Substitutions in a minibinder against an EthD domain-containing protein

The target was an EthD domain-containing protein from Gammaproteobacteria.

Target sequence: MMRIIKTMMLCSLAIAFTSQVSAQGNNGRGKCMQPFGISFYAVKAGYEDEWLALYMKWHYPLMEYALEHGTLLEHKLLVPDGHGIEAQWSFAASFLYPAAQGRASAPLDRAEQIQELFGERMDDYVAGEKRRWELTLSHWDTDFIELDKSESPLSVYLPSRGGCHS

Starting binder sequence: NRILRAELESEDPDNIEAALRKLIPKAAEKSPEMAEKVQQILDRVDEKVRQGQVQGLLTDEDEAFLDRVFDELD

Here is the predicted structure of the unmutated complex.
């Protein structure tokens, strides 16, 4: 039987990211899920390879899970590429989210996703993430609201992908 | 409750915030005062994170209190 439908996987899983939770505002314009966010990490000099390995092992599977289930549309891991400029960060992680109208919550919340992905290795997960944060000097998350360049530069924002409402 | 403890122990700011948010309604079932204290811890964590702090998000006193909260829930 050569049914393509049998090979189509219904991804029943979704990942709730803290950015999705923290992006929910309480003043109309802040109720939107932000379409684009960046997490910046300043890592102890000389520990970048260890930090990256820990990120890929213990944190990235949460992002990959979200990508597979559509709760995250795009994820990139970036390094500075400047000439003679000392960057204030070592790595950046970018996130493109679905619209805030995604009222269907992920079938698994963050704790359940961690249990699903790492429950057999929970002590190792805790130790790995604890180490990664020990290597982190500073960290900040920035969500972005895109300005509408076709309008007044300071008075109109583009809605997020899939719409933003108040 | 073991997963919520693991989130807190990982020291990941997103894990800590997520665990505290889930803990508030559980604490409220025991005591409104307990839930209020958990909310106060969450508010301080959120402020520290907004300031870019990555260390000491939970004080030793916060951790001792949260241990007592988990004991009450067990």
């Amino acid at each position: 039987m050569m049914r393509i439908i049998k090979t189509m996987m219904l991804c029943s899983l979704a990942i709730a990211f803290t950015s999705q939770v923290s992006a929910q505002g309480n003043n109309g314009r802040g109720k939107c899920m932000q379409p684009f966010g960046i997490s910046f990490y300043a890592v102890k000099a000389g520990y970048e390879d260890e930090w990256l390995a820990l990120y890929m092992k213990w944190h990235y599977p949460l992002m990959e899970y979200a990508l597979e289930h559509g709760t995250l549309l795009e994820h990139k891991l970036l390094v500075p590429d400047g000439h003679g400029i000392e960057a204030q960060w070592s790595f950046a992680a970018s996130f493109l989210y679905p619209a805030a109208q995604g009222r269907a919550s992920a079938p698994l919340d963050r704790a359940e996703q961690i249990q699903e992905l790492f429950g057999e290795r929970m002590d190792d997960y805790v130790a790995g993430e604890k180490r990664r944060w020990e290597l982190t000097l500073s960290h900040w998350d920035t969500d972005f609201i895109e300005l509408d360049k076709s309008e007044s530069p300071l008075s109109v924002y583009l809605p997020s992908r899939g719409g933003c409402h108040s | 409750n073991r997963i919520l403890r693991a989130e807190l122990e990982s020291e990941d700011p997103d894990n800590i915030e997520a665990a505290l948010r889930k803990l508030i309604p559980k604490a409220a079932e025991k005591s409104p005062e307990m839930a209020e204290k958990v909310q106060q811890i969450l508010d301080r964590v959120d402020e520290k994170v907004r300031q870019g702090q990555v260390q000491g998000l939970l004080t030793d006193e916060d951790e001792a209190f949260l241990d007592r909260v988990f004991d009450e829930l067990d």

Structures and binding effects alike were predicted in silico, not measured.

1. In the binder loop after helix 1, p.Glu11Phe was predicted to be very harmful relative to the starting design, the initial reference. Glu11 had formed a salt bridge with target Lys130, whereas Phe11 simply lay against target Lys130 and Trp133. Binder Glu7 also lost touch with target Ile114, and binder Gln55 moved its hydrogen bonding from the backbone of target Trp133 to that of Glu134 and Thr136. These changes did not single out a cause, and the mutant was dropped.

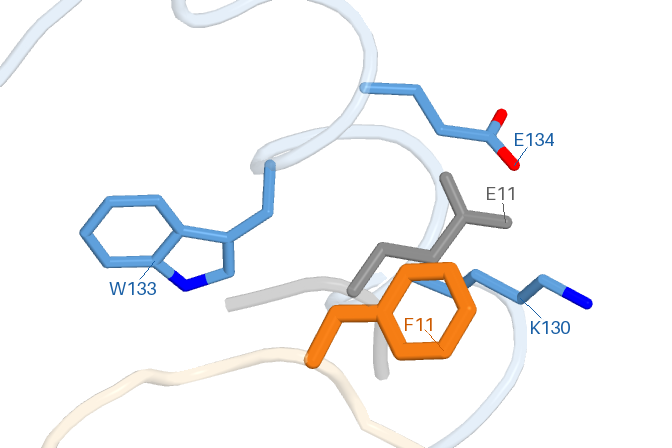
The p.Glu11Phe site, with the old side chain in gray, the new one in orange, and target Lys130, Trp133 and Glu134 in blue. Here and below, any dashes link polar atoms that lie close in one sampled model; a bond that most other predictions lack is treated as absent in the text.

2. The helix 2 substitution p.Asn15Tyr was also predicted to do great harm and was discarded. Asn15 had hydrogen-bonded to target Arg110 and Tyr125, and the mutant could not be placed reliably on the target. A bulky ring may have been unable to stand in for the compact amide.

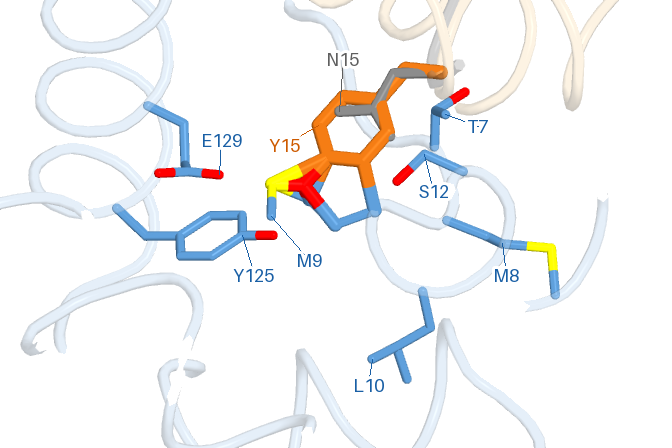
The p.Asn15Tyr site, with target residues including Met8, Met9, Tyr125 and Glu129.

3. In the loop, p.Asp12Asn was predicted to be helpful, and this mutant became the reference. Asp12 had formed salt bridges with target Arg110 and Arg132 and a hydrogen bond to Trp133, but sat near the like charge of target Glu129. Asn12 gave up those bonds, stayed against Trp133 and hydrogen-bonded to Glu129. Turning a repulsion into a hydrogen bond at nearly constant size plausibly outweighed the losses. Elsewhere, binder Gln55 gained hydrogen bonds to the backbone of target Glu134 and Thr136, and binder Ile3 lost contact with target Gln115.

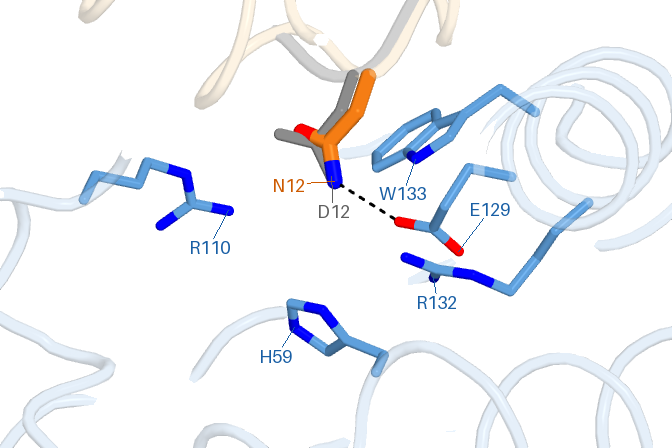
The p.Asp12Asn site, with target Arg110, Glu129, Arg132 and Trp133.

4. Against the new reference, p.Gln55His was predicted to be harmless, with no gain, and was not kept. This loop glutamine had hydrogen-bonded to the backbone of target Glu134 and Thr136, while histidine bonded to that of Trp133 and Thr136. Either polar side chain seemed able to engage this stretch of main chain.

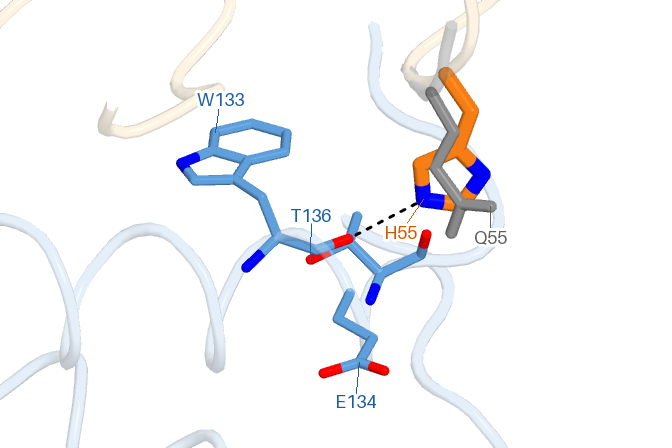
The p.Gln55His site, with target Trp133, Glu134 and Thr136.

5. The prediction for p.Glu9Ala, in helix 1, was neutral, and the reference stood. Both side chains only grazed target Val126 and Lys130, so there was apparently little to lose by removing the carboxylate.

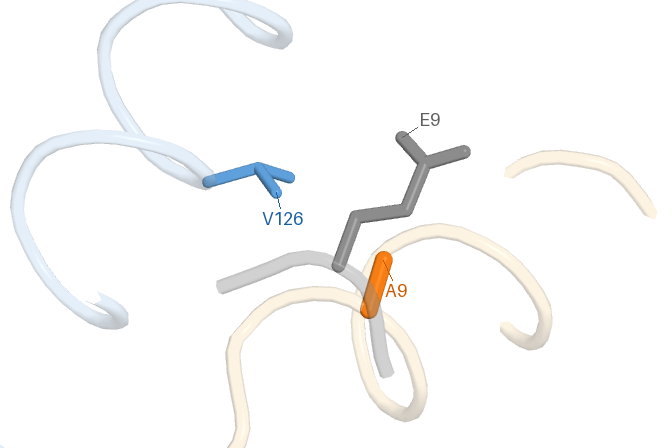
The p.Glu9Ala site, with target Val126.

6. The p.Asn15Lys mutant was predicted to be severely harmful and was set aside. Where Asn15 had bonded to target Arg110 and Tyr125, lysine gave no trustworthy model of the complex. A positive charge near Arg110 may have contributed, but uncharged tyrosine had also fared badly, suggesting a need for asparagine's size and hydrogen-bonding geometry.

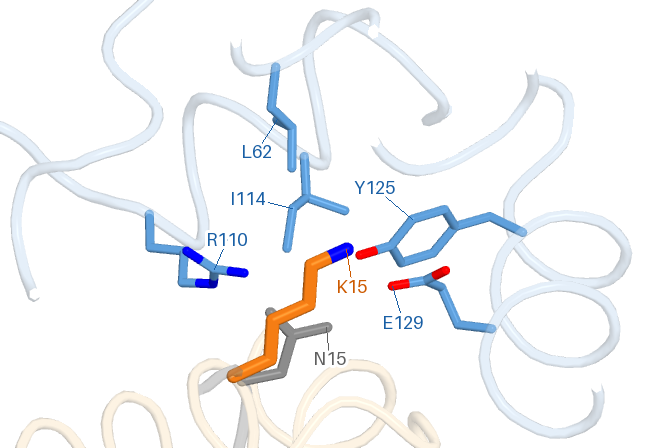
The p.Asn15Lys mutant overlaid on the reference pose, with target Arg110, Ile114, Tyr125 and Glu129.

7. Shortening a helix 1 side chain with p.Ile3Val was harmless in the prediction, though not an improvement. Ile3 had rested against target Ala111, Ile114 and Met122, and valine exchanged the Met122 contact for one with target Gln115. Both branched hydrophobic residues appeared to suit this surface, and Ile3 stayed.

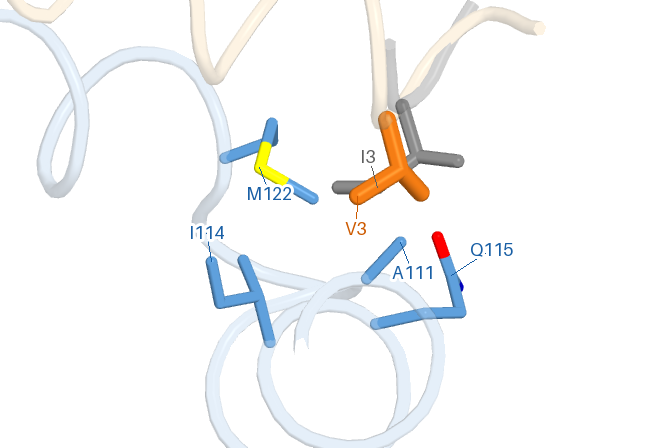
The p.Ile3Val site, with target Ala111, Ile114, Gln115 and Met122.

8. One helical turn along, p.Glu7Met was predicted to be helpful. Glu7 had held a charged side chain against the nonpolar target residues Ala111 and Ile114. Methionine kept those contacts and reached target Arg110, while binder Lys22 gained contact with Ala111. A flexible hydrophobic chain probably matched this patch better, since partly burying a carboxylate costs it favorable interactions with water. The mutant, carrying p.Glu7Met + p.Asp12Asn, became the reference.

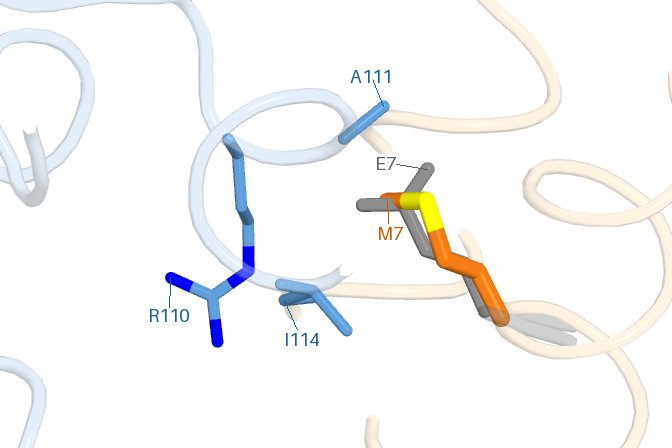
The p.Glu7Met site, with target Arg110, Ala111 and Ile114.

9. On this background, p.Gln55His again made no appreciable predicted difference and was not adopted. Gln55 now hydrogen-bonded to the backbone of target Trp133 and Thr136, and histidine found the same partners.

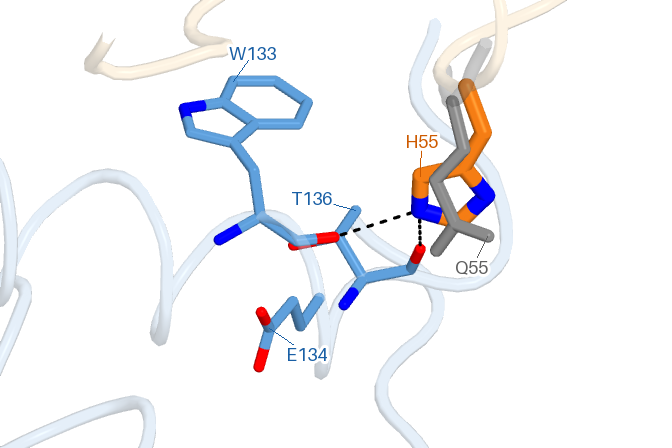
The p.Gln55His site, with target Trp133, Glu134 and Thr136.

10. A large harmful effect was predicted for p.Asn12Trp, so Asn12 stayed. Tryptophan kept contact with target Trp133 and added His59, Leu62 and Arg110, but lost the hydrogen bond to target Glu129. Binder Glu11 also came near the like charge of target Glu134. The wider contact apparently did not make up for placing a large ring among charged side chains.

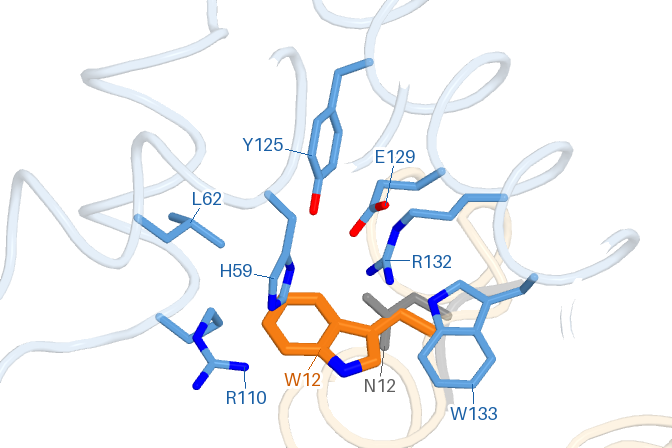
The p.Asn12Trp site, with target His59, Leu62, Arg110, Glu129 and Trp133.

11. At the end of helix 1, p.Ser10Thr was predicted to be harmless and left the reference unchanged. The hydrogen bond between the main chains of this residue and target Lys130 survived. Threonine's extra methyl group came with new contacts to target Tyr125, Val126 and Glu129, but these brought no evident benefit.

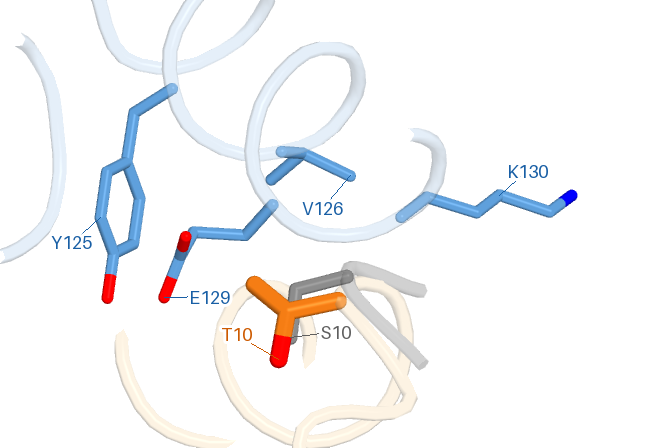
The p.Ser10Thr site, with target Tyr125, Val126, Glu129 and Lys130.

12. With binder Met7 present, p.Ile3Val was once more predicted to be neutral and was not kept. Valine again touched target Ala111 and Ile114 and traded Met122 for Gln115, so the neighboring methionine did not seem to alter this position's tolerance.

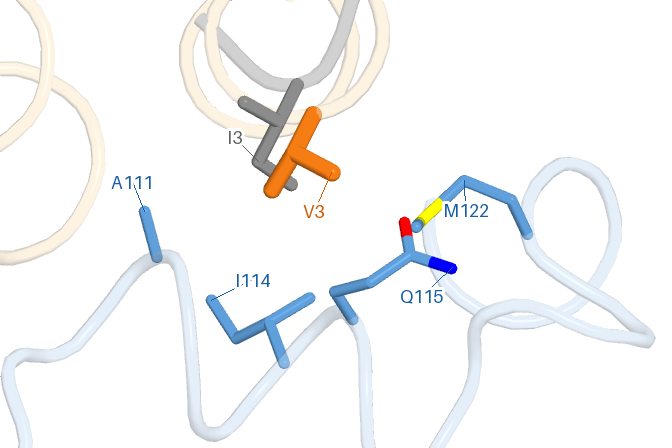
The p.Ile3Val site, with target Ala111, Ile114, Gln115 and Met122.

13. In helix 3, p.Glu47Ala was computed to be harmless but was not carried forward. Neither residue made lasting contact with the target, consistent with the lack of an effect.

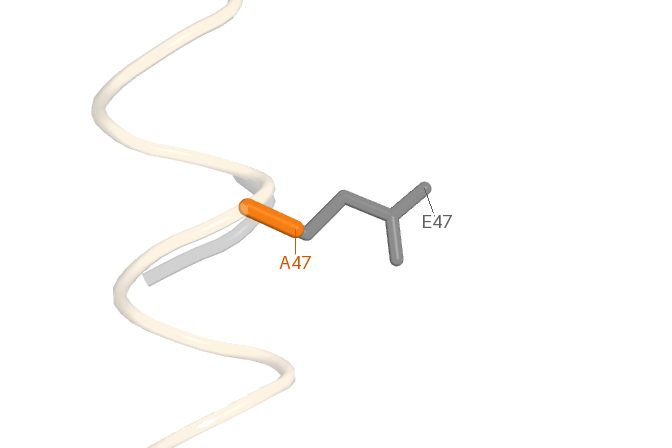
The p.Glu47Ala site, with no target residue near enough to draw.

14. Removing a loop side chain with p.Glu11Gly left predicted binding about the same, and the reference stood. The contact and salt bridge with target Lys130 disappeared, and glycine merely brushed target Trp133. That ion pair therefore seemed to contribute little in this reference.

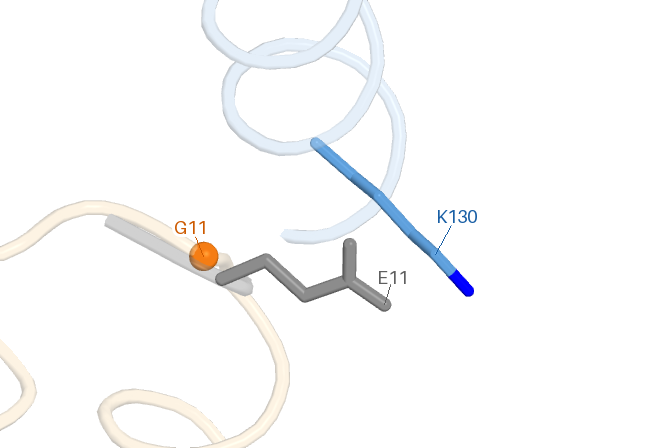
The p.Glu11Gly site, with target Lys130.

15. The p.Asn12Tyr substitution was predicted to be harmful, though less so than tryptophan, and was dropped. Tyrosine lay against target His59 and Trp133 without the hydrogen bond to target Glu129. A new salt bridge between binder Asp14 and target Arg110 did not rescue it. Together, the variants here suggested a preference for a small, neutral hydrogen-bond donor.

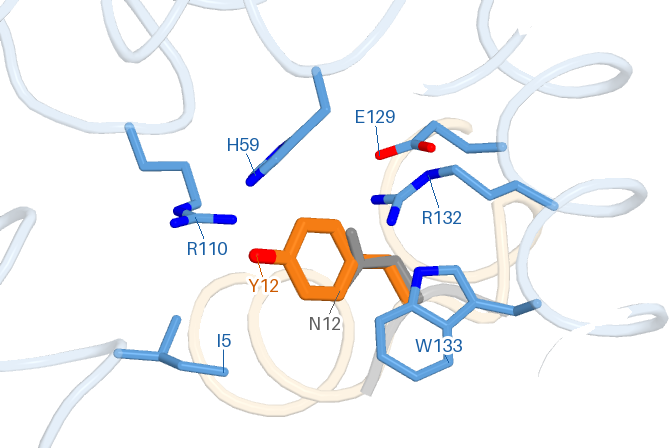
The p.Asn12Tyr site, with target His59, Arg110, Glu129 and Trp133.

16. For p.Met7Leu, the predicted effect was harmless, with no advantage, and Met7 was retained. Leucine covered target Ala111 and Ile114 but no longer reached Arg110. Binder Asp14 picked up contact with Arg110, while binder Ile3 lost Ile114. The similar result suggested that hydrophobic character mattered more than methionine's particular shape.

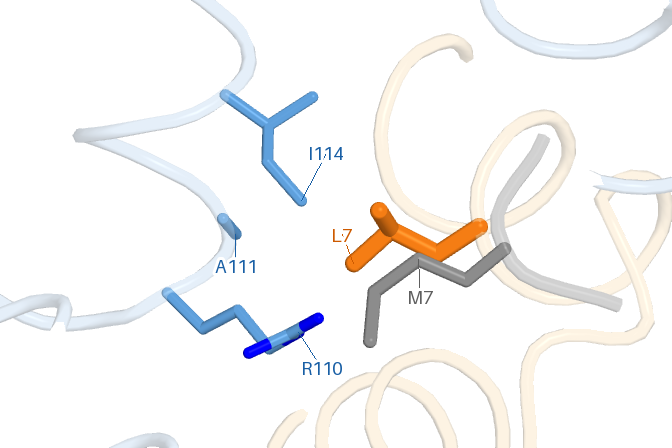
The p.Met7Leu site, with target Arg110, Ala111 and Ile114.

17. The charge reversal p.Glu11Arg was predicted to be neither helpful nor harmful and was not adopted. Arginine stayed against target Lys130, but its salt bridge was to target Glu134 instead. With target charges of both signs nearby, either charge could apparently find a partner.

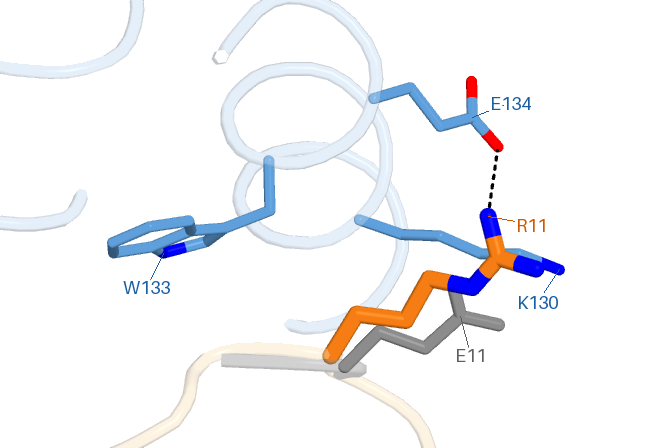
The p.Glu11Arg site, with target Lys130, Trp133 and Glu134.

18. The p.Glu11Trp mutant was predicted to be harmless and did not replace the reference. Tryptophan leaned on target Lys130 without the salt bridge. Neither aromatic bulk nor loss of that bridge therefore readily explained the harm from p.Glu11Phe. That mutant had been made before the substitutions at binder positions 7 and 12, but whether the background made the difference remained unresolved.

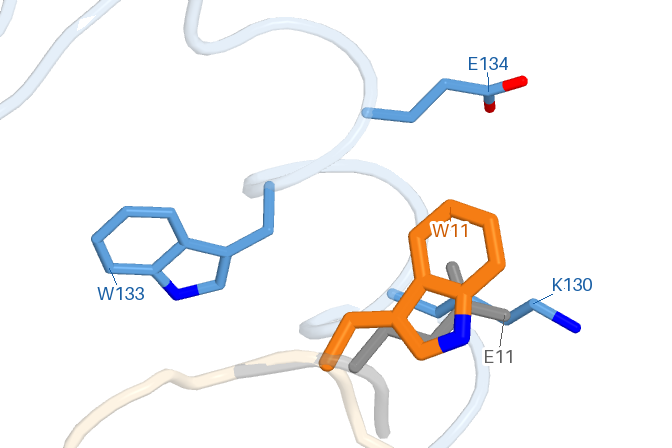
The p.Glu11Trp site, with target Lys130, Trp133 and Glu134.

The best design overall carried p.Glu7Met + p.Asp12Asn. It was predicted to bind far better than the starting design, and its interface was modelled with confidence.

Final binder sequence: NRILRAMLESENPDNIEAALRKLIPKAAEKSPEMAEKVQQILDRVDEKVRQGQVQGLLTDEDEAFLDRVFDELD

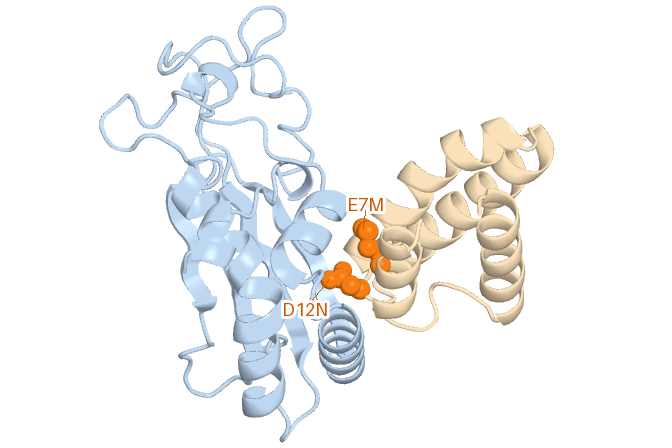
The whole final complex, with the target in pale blue, the binder in pale orange, and the side chains from p.Glu7Met + p.Asp12Asn as orange spheres.

For this target, the predictions favored a hydrophobic helix face next to small, neutral polar residues. On helix 1, binder Ile3, Ala6 and Met7 covered the target patch of Ala111, Ile114 and Met122. Valine served about as well at position 3 and leucine at position 7, where glutamate was less favorable. Asparagine was preferred at binder position 12, bonding to target Glu129 beside Trp133, and at position 15, bonding to target Arg110 and Tyr125.

Around these positions, the predictions accepted serine or threonine at binder position 10, whose backbone bonded to that of target Lys130, and glutamine or histidine at binder position 55, facing the target backbone at Trp133 and Thr136. Binder Pro13 and Val54 met target Trp133, binder Ala18 met target Arg110, and binder Lys22 paired with target Asp109, but these were never varied, so their preferences remained unknown.

The substitutions to avoid, by these predictions, were large aromatics or a return to aspartate at binder position 12, and tyrosine or lysine at position 15. Phenylalanine at position 11 was also disfavored, at least in the starting design, although that position later tolerated very different residues. Extra contacts and salt bridges alone were poor guides to predicted binding, which improved when a side chain's size and polarity appeared to suit the target surface it faced.